A nanobody against a head-tail adaptor protein

The surface this nanobody covers is a patchwork of helix, strands and loops on its target, a head-tail adaptor protein from Acidobacteriota. All structures and outcomes here are a model's predictions, plausible but untested by experiment.

Target sequence: MSEAKRKEREAEAEETRTIAGRRFRRQGGGAWVDTAYQPAQATVNVRRGSEQFRALVADTPELRSIANAFSGEVIVVWQGRAYRIR

Starting nanobody: QVQLQESGGGLVQAGGSLRLSCAASGSTISDYNMGWYRQAPGKLRELVAAIFTDGNLEYADSVKGRFTISRDNAKNTVYLQMNSLKAEDTAVYYCNALPFRGPNAARYWGQGTQVTVSS

Computed backbone of the complex, before any changes:
């Protein structure tokens, strides 16, 4: 395996962003996942633009900022719940 | 652990301005997402503005262009500059702080300061 390919894989695995105090890692397929997310944890699915989404972000500026920072699917862990915003 | 004290509220005519202050003690505000919320009688508390640890800002649509949140880390104080005030801005304004550590952190709230906008 070439050194360049290994470094490319390591860079992709290390791609992270911090938004509103939460840290996210990019997964294959373009989704961003909160580093606190545990894969067995059930998610609450929330579609952008829905009434459920508006209620979720109404008084939680962190979740609004997170949803706006990513154009696609994001999983955020917030107050003991995992939200899948799509 | 952090304690918050709001000040600067009062009675003001519509179109006027006020500057609210939120003095923090017990912890350094640079470690917190800071926010202003307000609650009018008979209504739910609503977000007004937030400033995050990374410097990014959020505003409620109803106050964009009129209100500005800012932070002075040297004074451990968050401000809300409120311009072009309307009667609809009448409320108790609360400062809060959310630690950016962990997904289960709770917000710390101040006691609130009354803003009354008269016609």
């Amino acid at each position: 395996m070439s050194e360049a390919k290994r470094k490319e894989r390591e860079a992709e695995a290390e791609e992270t962003r911090t938004i509103a105090g939460r840290r996210f890692r990019r997964q294959g397929g373009g989704a961003w996942v909160d580093t606190a997310y545990q894969p067995a944890q059930a998610t609450v699915n929330v579609r952008r633009g829905s009434e459920q989404f508006r209620a979720l972000v109404a008084d939680t500026p962190e979740l609004r900022s997170i949803a706006n920072a990513f154009s696609g699917e994001v999983i955020v862990v917030w107050q003991g719940r995992a939200y899948r915003i799509r | 652990q952090v304690q918050l004290q709001e000040s600067g509220g009062g009675l003001v005519q519509a179109g006027g301005s006020l500057r609210l202050s939120c003095a923090a003690s017990g912890s350094t505000i640079s470690d917190y997402n800071m926010g202003w919320y307000r609650q009018a009688p008979g209504k739910l508390r609503e977000l007004v503005a937030a400033i995050f640890t990374d410097g990014n800002l959020e505003y409620a649509d109803s106050v964009k262009g009129r209100f500005t949140i800012s932070r002075d880390n040297a004074k451990n104080t968050v401000y809300l500059q409120m311009n072009s005030l309307k009667a609809e801005d009448t409320a108790v304004y609360y400062c809060n702080a959310l630690p950016f550590r962990g997904p289960n952190a709770a917000r710390y709230w101040g006691q609130g300061t009354q803003v009354t906008v008269s016609s």

Numbering is sequential along each chain, without an antibody scheme. The binder's framework, CDR1 and CDR2 meet the target's D59 to S65 stretch and its A20 loop, while CDR3 reaches the target's G21, R22, E62 and V77 to G80. Every mutation is made in the binder, on the running best, which is initially the starting design.

1. Does E58L, in CDR2, make the binder stick better to the target? Prediction: no, it makes binding worse. E58 lies against target P61 and S65 and forms a salt bridge with target R64. With leucine, the model cannot place the binder reliably. A greasy, uncharged side chain probably suits this polar helix face less well.

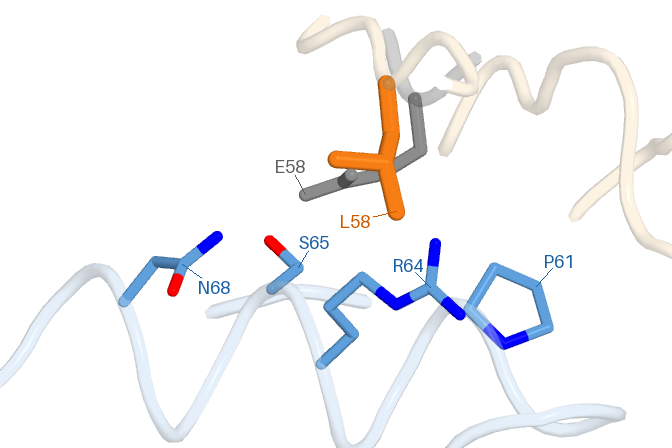
E58L beside target P61, R64, S65 and N68, with the old side chain gray, the new one orange and target residues blue. In every panel, a dashed line is a polar contact in that particular model; the text goes by what most predictions agree on, which may be fewer bonds.

2. Does A105V, in CDR3, leave binding better or worse than the running best? Prediction: neither, it looks about equal. A105 hydrogen-bonds through its backbone to target Q79, whereas valine only grazes that residue. The position seems to tolerate a little more bulk, but the mutation is not kept.

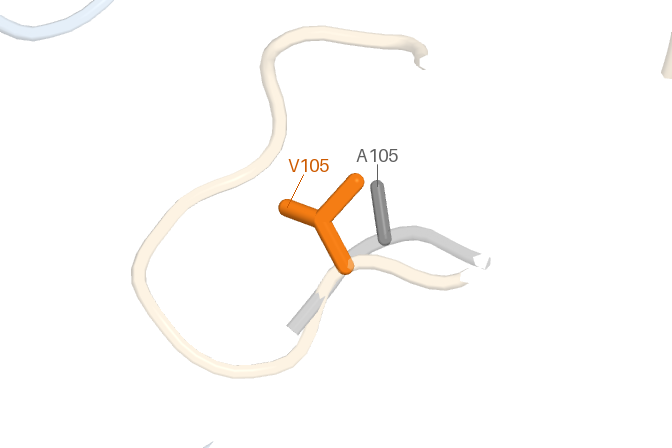
A105V, with no target residue near enough to draw.

3. Is N33G, in CDR1, harmful or helpful to the complex? Prediction: very harmful. N33 hydrogen-bonds to the backbone of target A20 and to target E62, which it also rests against. Glycine has no side chain to link these two parts of the target, which may be why no dependable binding mode emerges.

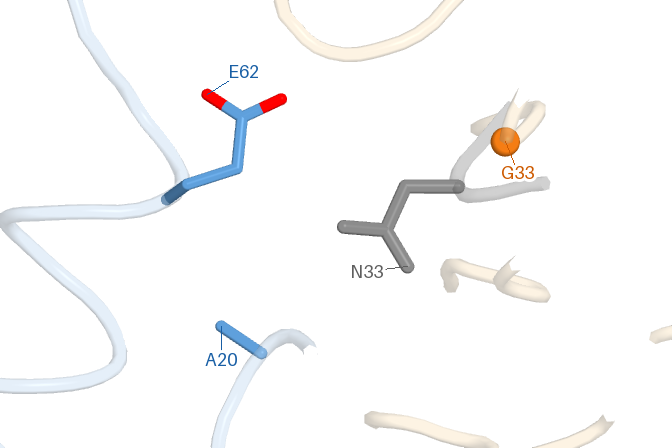
N33G with target A20 and E62.

4. Is the variant with F52A in CDR2 and F100Y and A105L in CDR3 an improvement? Prediction: no, a large step backward. In the running best, F52 covers target A20, P61, E62 and S65, F100 touches target G21, and A105 bonds to target Q79. The variant's placement is uncertain. Removing the broad F52 ring is a plausible cause, but the three mutations cannot be separated.

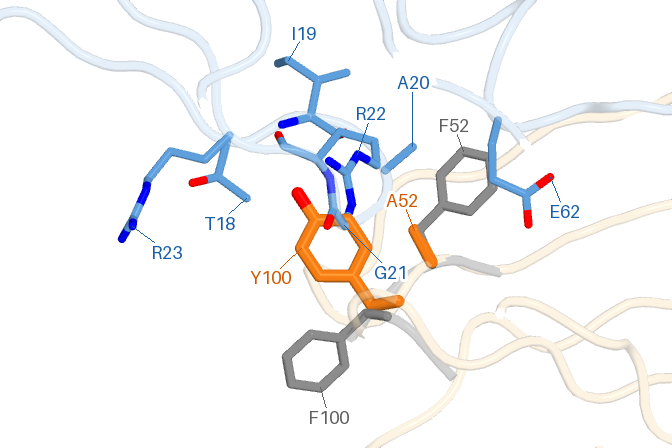
F52A and F100Y overlaid on the earlier pose, near target T18 to R23 and E62.

5. With F52Y, L98E and F100I together, does the binder become less sticky? Prediction: yes, much less, and it finds no convincing position on the target. The variant adds a hydroxyl to the F52 ring, puts a charge where CDR3's L98 meets target W78, and removes the ring beside target G21. Any of these could disturb nonpolar packing.

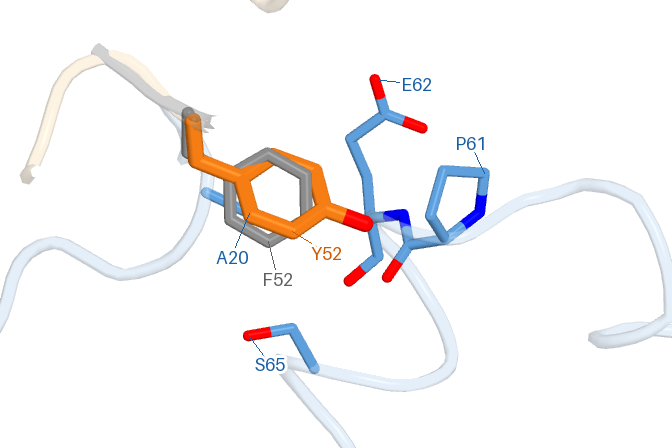
F52Y overlaid on the earlier pose, with target A20, P61, E62 and S65.

6. Would A50V, F52L and F100H together hurt binding? Prediction: yes, they hurt, and the pose is unreliable. A50, in CDR2, sits against target P61, where valine may be crowded. Leucine lacks the flat face of F52, and histidine is more polar than F100. The blame cannot be assigned to one mutation.

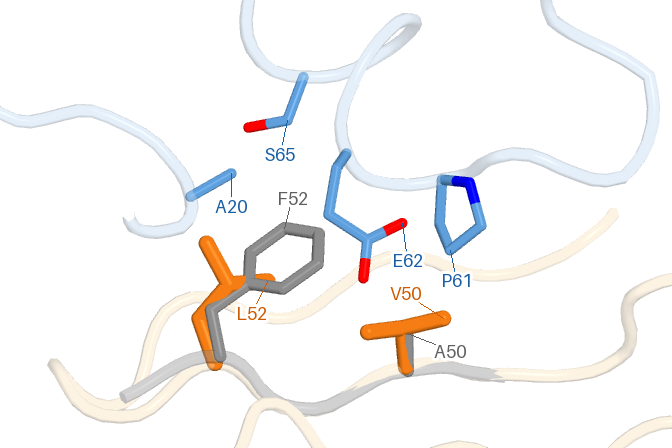
F52L and A50V overlaid on the earlier pose, with target A20, P61, E62 and S65.

7. Does R107Q, in CDR3, strengthen the binder's hold? Prediction: no, it weakens it greatly. R107 forms a salt bridge with target E62, and with glutamine the model settles on no trustworthy pose. A shorter, neutral side chain is probably a poor partner for this acidic spot.

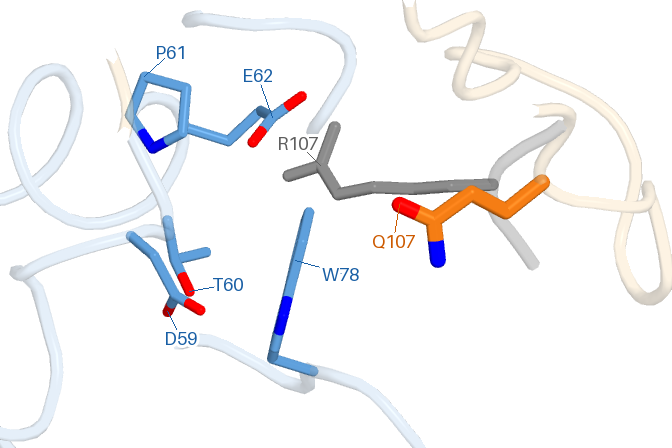
R107Q overlaid on the earlier pose, with target D59 to E62 and W78.

8. Do D31S in CDR1, L57T in CDR2 and A105H in CDR3 leave binding better or worse? Prediction: better, and this variant becomes the running best. Positions 31 and 57 have no lasting contact with the target before or after. H105 only brushes target Q79, where alanine made a backbone hydrogen bond, and binder P103 loses touch with target V77. The contacts do not explain the gain, and no single mutation can claim it.

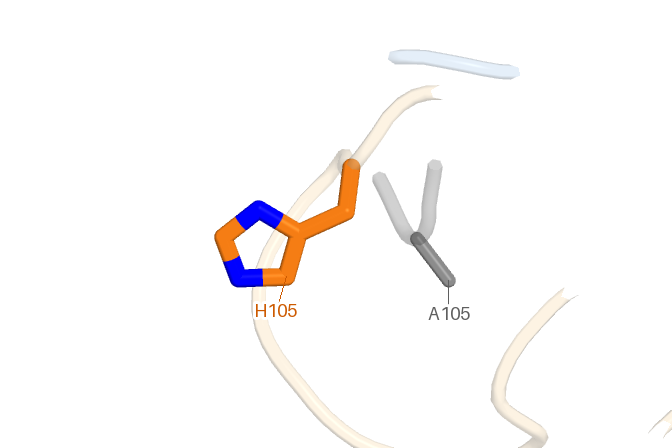
A105H, with no target residue close enough to show.

9. Is L98F helpful or harmful to the complex? Prediction: harmful. Phenylalanine leans on target W78 just as leucine does, but the backbone of binder Y59 loses its hydrogen bond to target R64. The larger ring may shift how the binder sits without adding a useful contact.

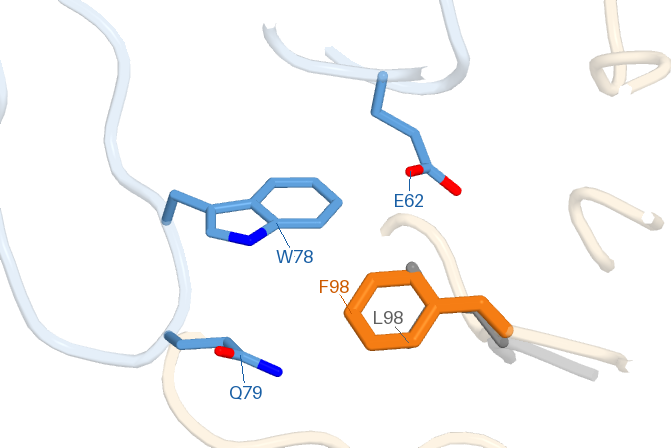
L98F with target E62, W78 and Q79.

10. Is the P99I variant, in CDR3, an improvement over the running best? Prediction: yes, and it is carried forward. Neither residue at 99 holds a steady contact with the target. However, binder H105 now nestles against target W78 and Q79 and hydrogen-bonds to Q79, while the salt bridge from binder R107 to target E62 is lost. Replacing the rigid proline may let the loop settle differently.

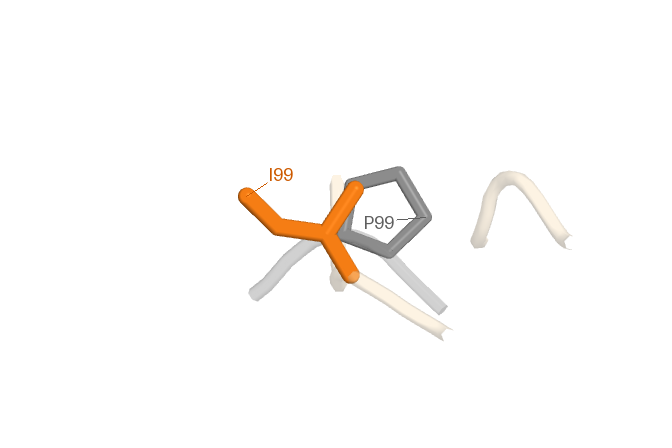
P99I, with no target residue within drawing range.

11. With N56F in CDR2 and H105I and A106D in CDR3, does the binder become less sticky? Prediction: yes, far less, with no well-defined pose. N56 and A106 have no stable target contacts, whereas H105 touches target W78 and bonds to target Q79 through both backbone and side chain. Isoleucine cannot make the side-chain bond, though the other two mutations may matter as well.

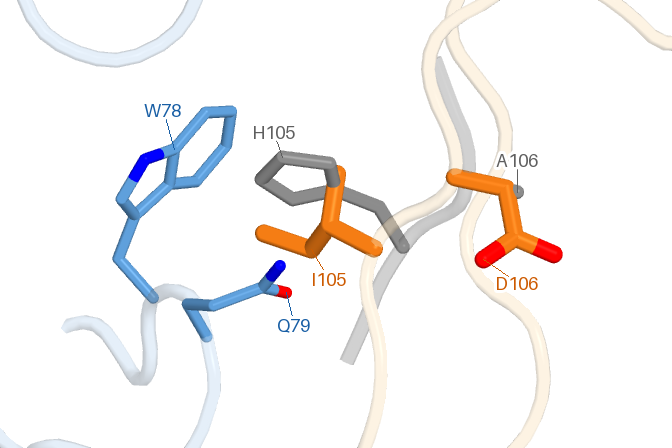
H105I and A106D overlaid on the earlier pose, with target W78 and Q79.

12. Would R107Q hurt binding now that R107 only skims target E62 and W78? Prediction: yes, badly, and the binder's placement again becomes uncertain. The faint contacts do not account for so large a loss. Arginine's charge may still matter near target E62 without a steady salt bridge.

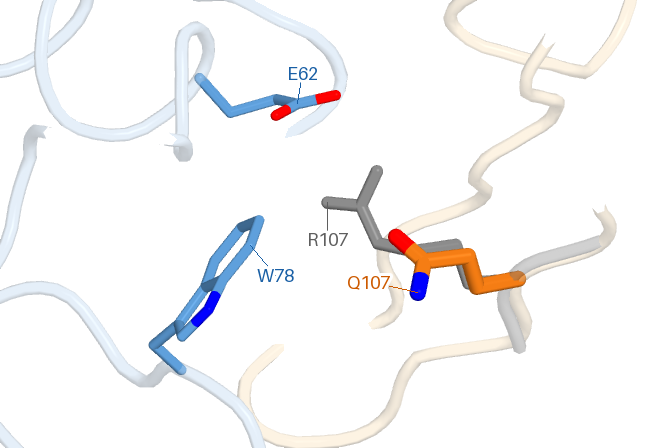
R107Q overlaid on the earlier pose, with target E62 and W78.

13. Does N104Y, in CDR3, make the binder stick better? Prediction: yes, it improves binding and joins the running best. N104 hydrogen-bonds to the backbone of target G80, while tyrosine instead lies across target Q79 and G80. Glycine leaves the backbone exposed, and covering it with a flat ring seems worth more than the lost bond.

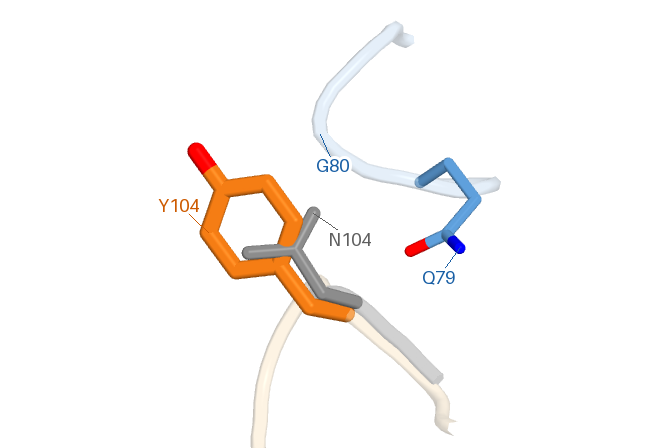
N104Y with target Q79 and G80.

14. Does D54I, in CDR2, leave binding better or worse? Prediction: far worse. D54 makes only glancing contact with target T18 and A20, yet the isoleucine variant cannot be positioned with confidence. The contacts offer little explanation. Aspartate often stabilizes tight turns, so a branched, nonpolar replacement may distort CDR2.

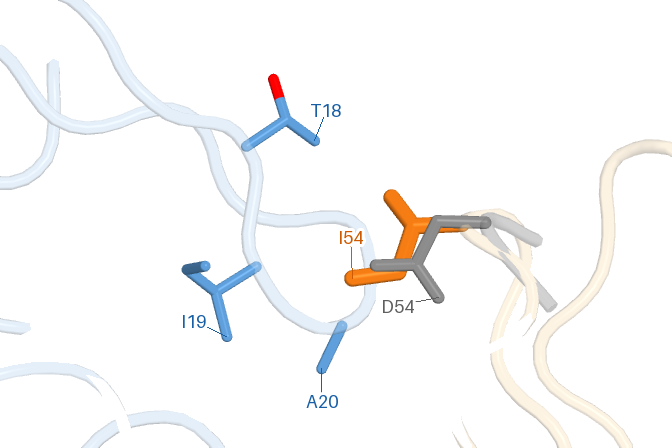
D54I overlaid on the earlier pose, with target T18, I19 and A20.

15. Is F52Y on its own harmful or helpful? Prediction: very harmful. Tyrosine still covers target A20, E62 and S65, but trades packing against target P61 for a hydrogen bond to its backbone. Binder N33 no longer rests against target E62, and target D59 loses both its packing with binder Y37 and its bond to the backbone of binder L47. Accommodating the hydroxyl appears to loosen the surrounding interface.

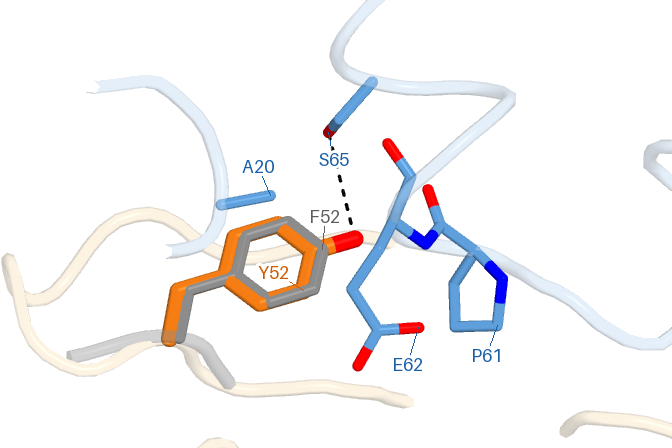
F52Y with target A20, P61, E62 and S65.

16. Is the G102L variant, in CDR3, an improvement? Prediction: no, a major setback. The backbone of G102 hydrogen-bonds to target R22, while leucine keeps no steady contact. The backbone bonds from binder P103 to target Q79 and from binder L47 to target D59 also disappear. Glycine probably permits a loop shape that leucine disfavors.

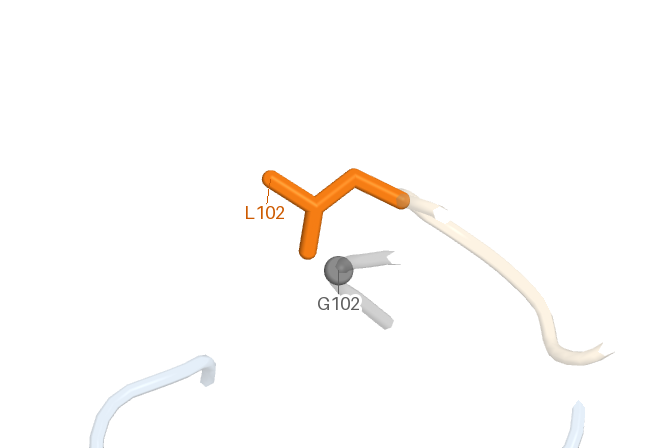
G102L, with no target residue near enough to appear.

The best design overall is variant 13, which carries D31S, L57T, P99I, N104Y and A105H. It is predicted to bind far better than the starting design, and its modelled interface is confident and includes the salt bridge from binder R107 to target E62.

Final nanobody: QVQLQESGGGLVQAGGSLRLSCAASGSTISSYNMGWYRQAPGKLRELVAAIFTDGNTEYADSVKGRFTISRDNAKNTVYLQMNSLKAEDTAVYYCNALIFRGPYHARYWGQGTQVTVSS

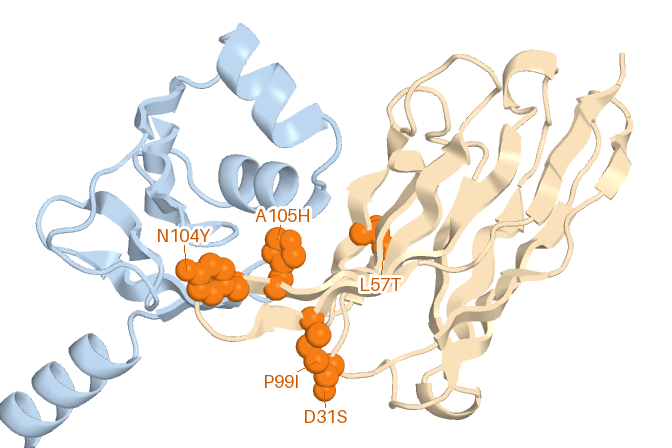
The whole final complex, with the target pale blue, the binder pale orange and side chains that differ from the start as orange spheres.

Around the target's helix and A20 loop, the predictions favor a binder with N33 linking target A20 and E62, a plain phenylalanine at 52 over target P61, glutamate at 58 near target R64, and arginine at 107 facing target E62. Binder Y37, L47 and A50 complete this patch at target D59 and P61, though none is tested alone.

In CDR3, they favor leucine at 98 against target W78, isoleucine over proline at 99, glycine at 102 beside target R22, and tyrosine at 104 over target Q79 and G80. Binder F100, P103 and H105 add packing or hydrogen bonds here, with their individual worth unproven.

The predictions argue against stripping the side chain from binder position 33, neutralizing 107, placing greasy residues at 54 or 58, adding a hydroxyl at 52, or enlarging 98 or 102.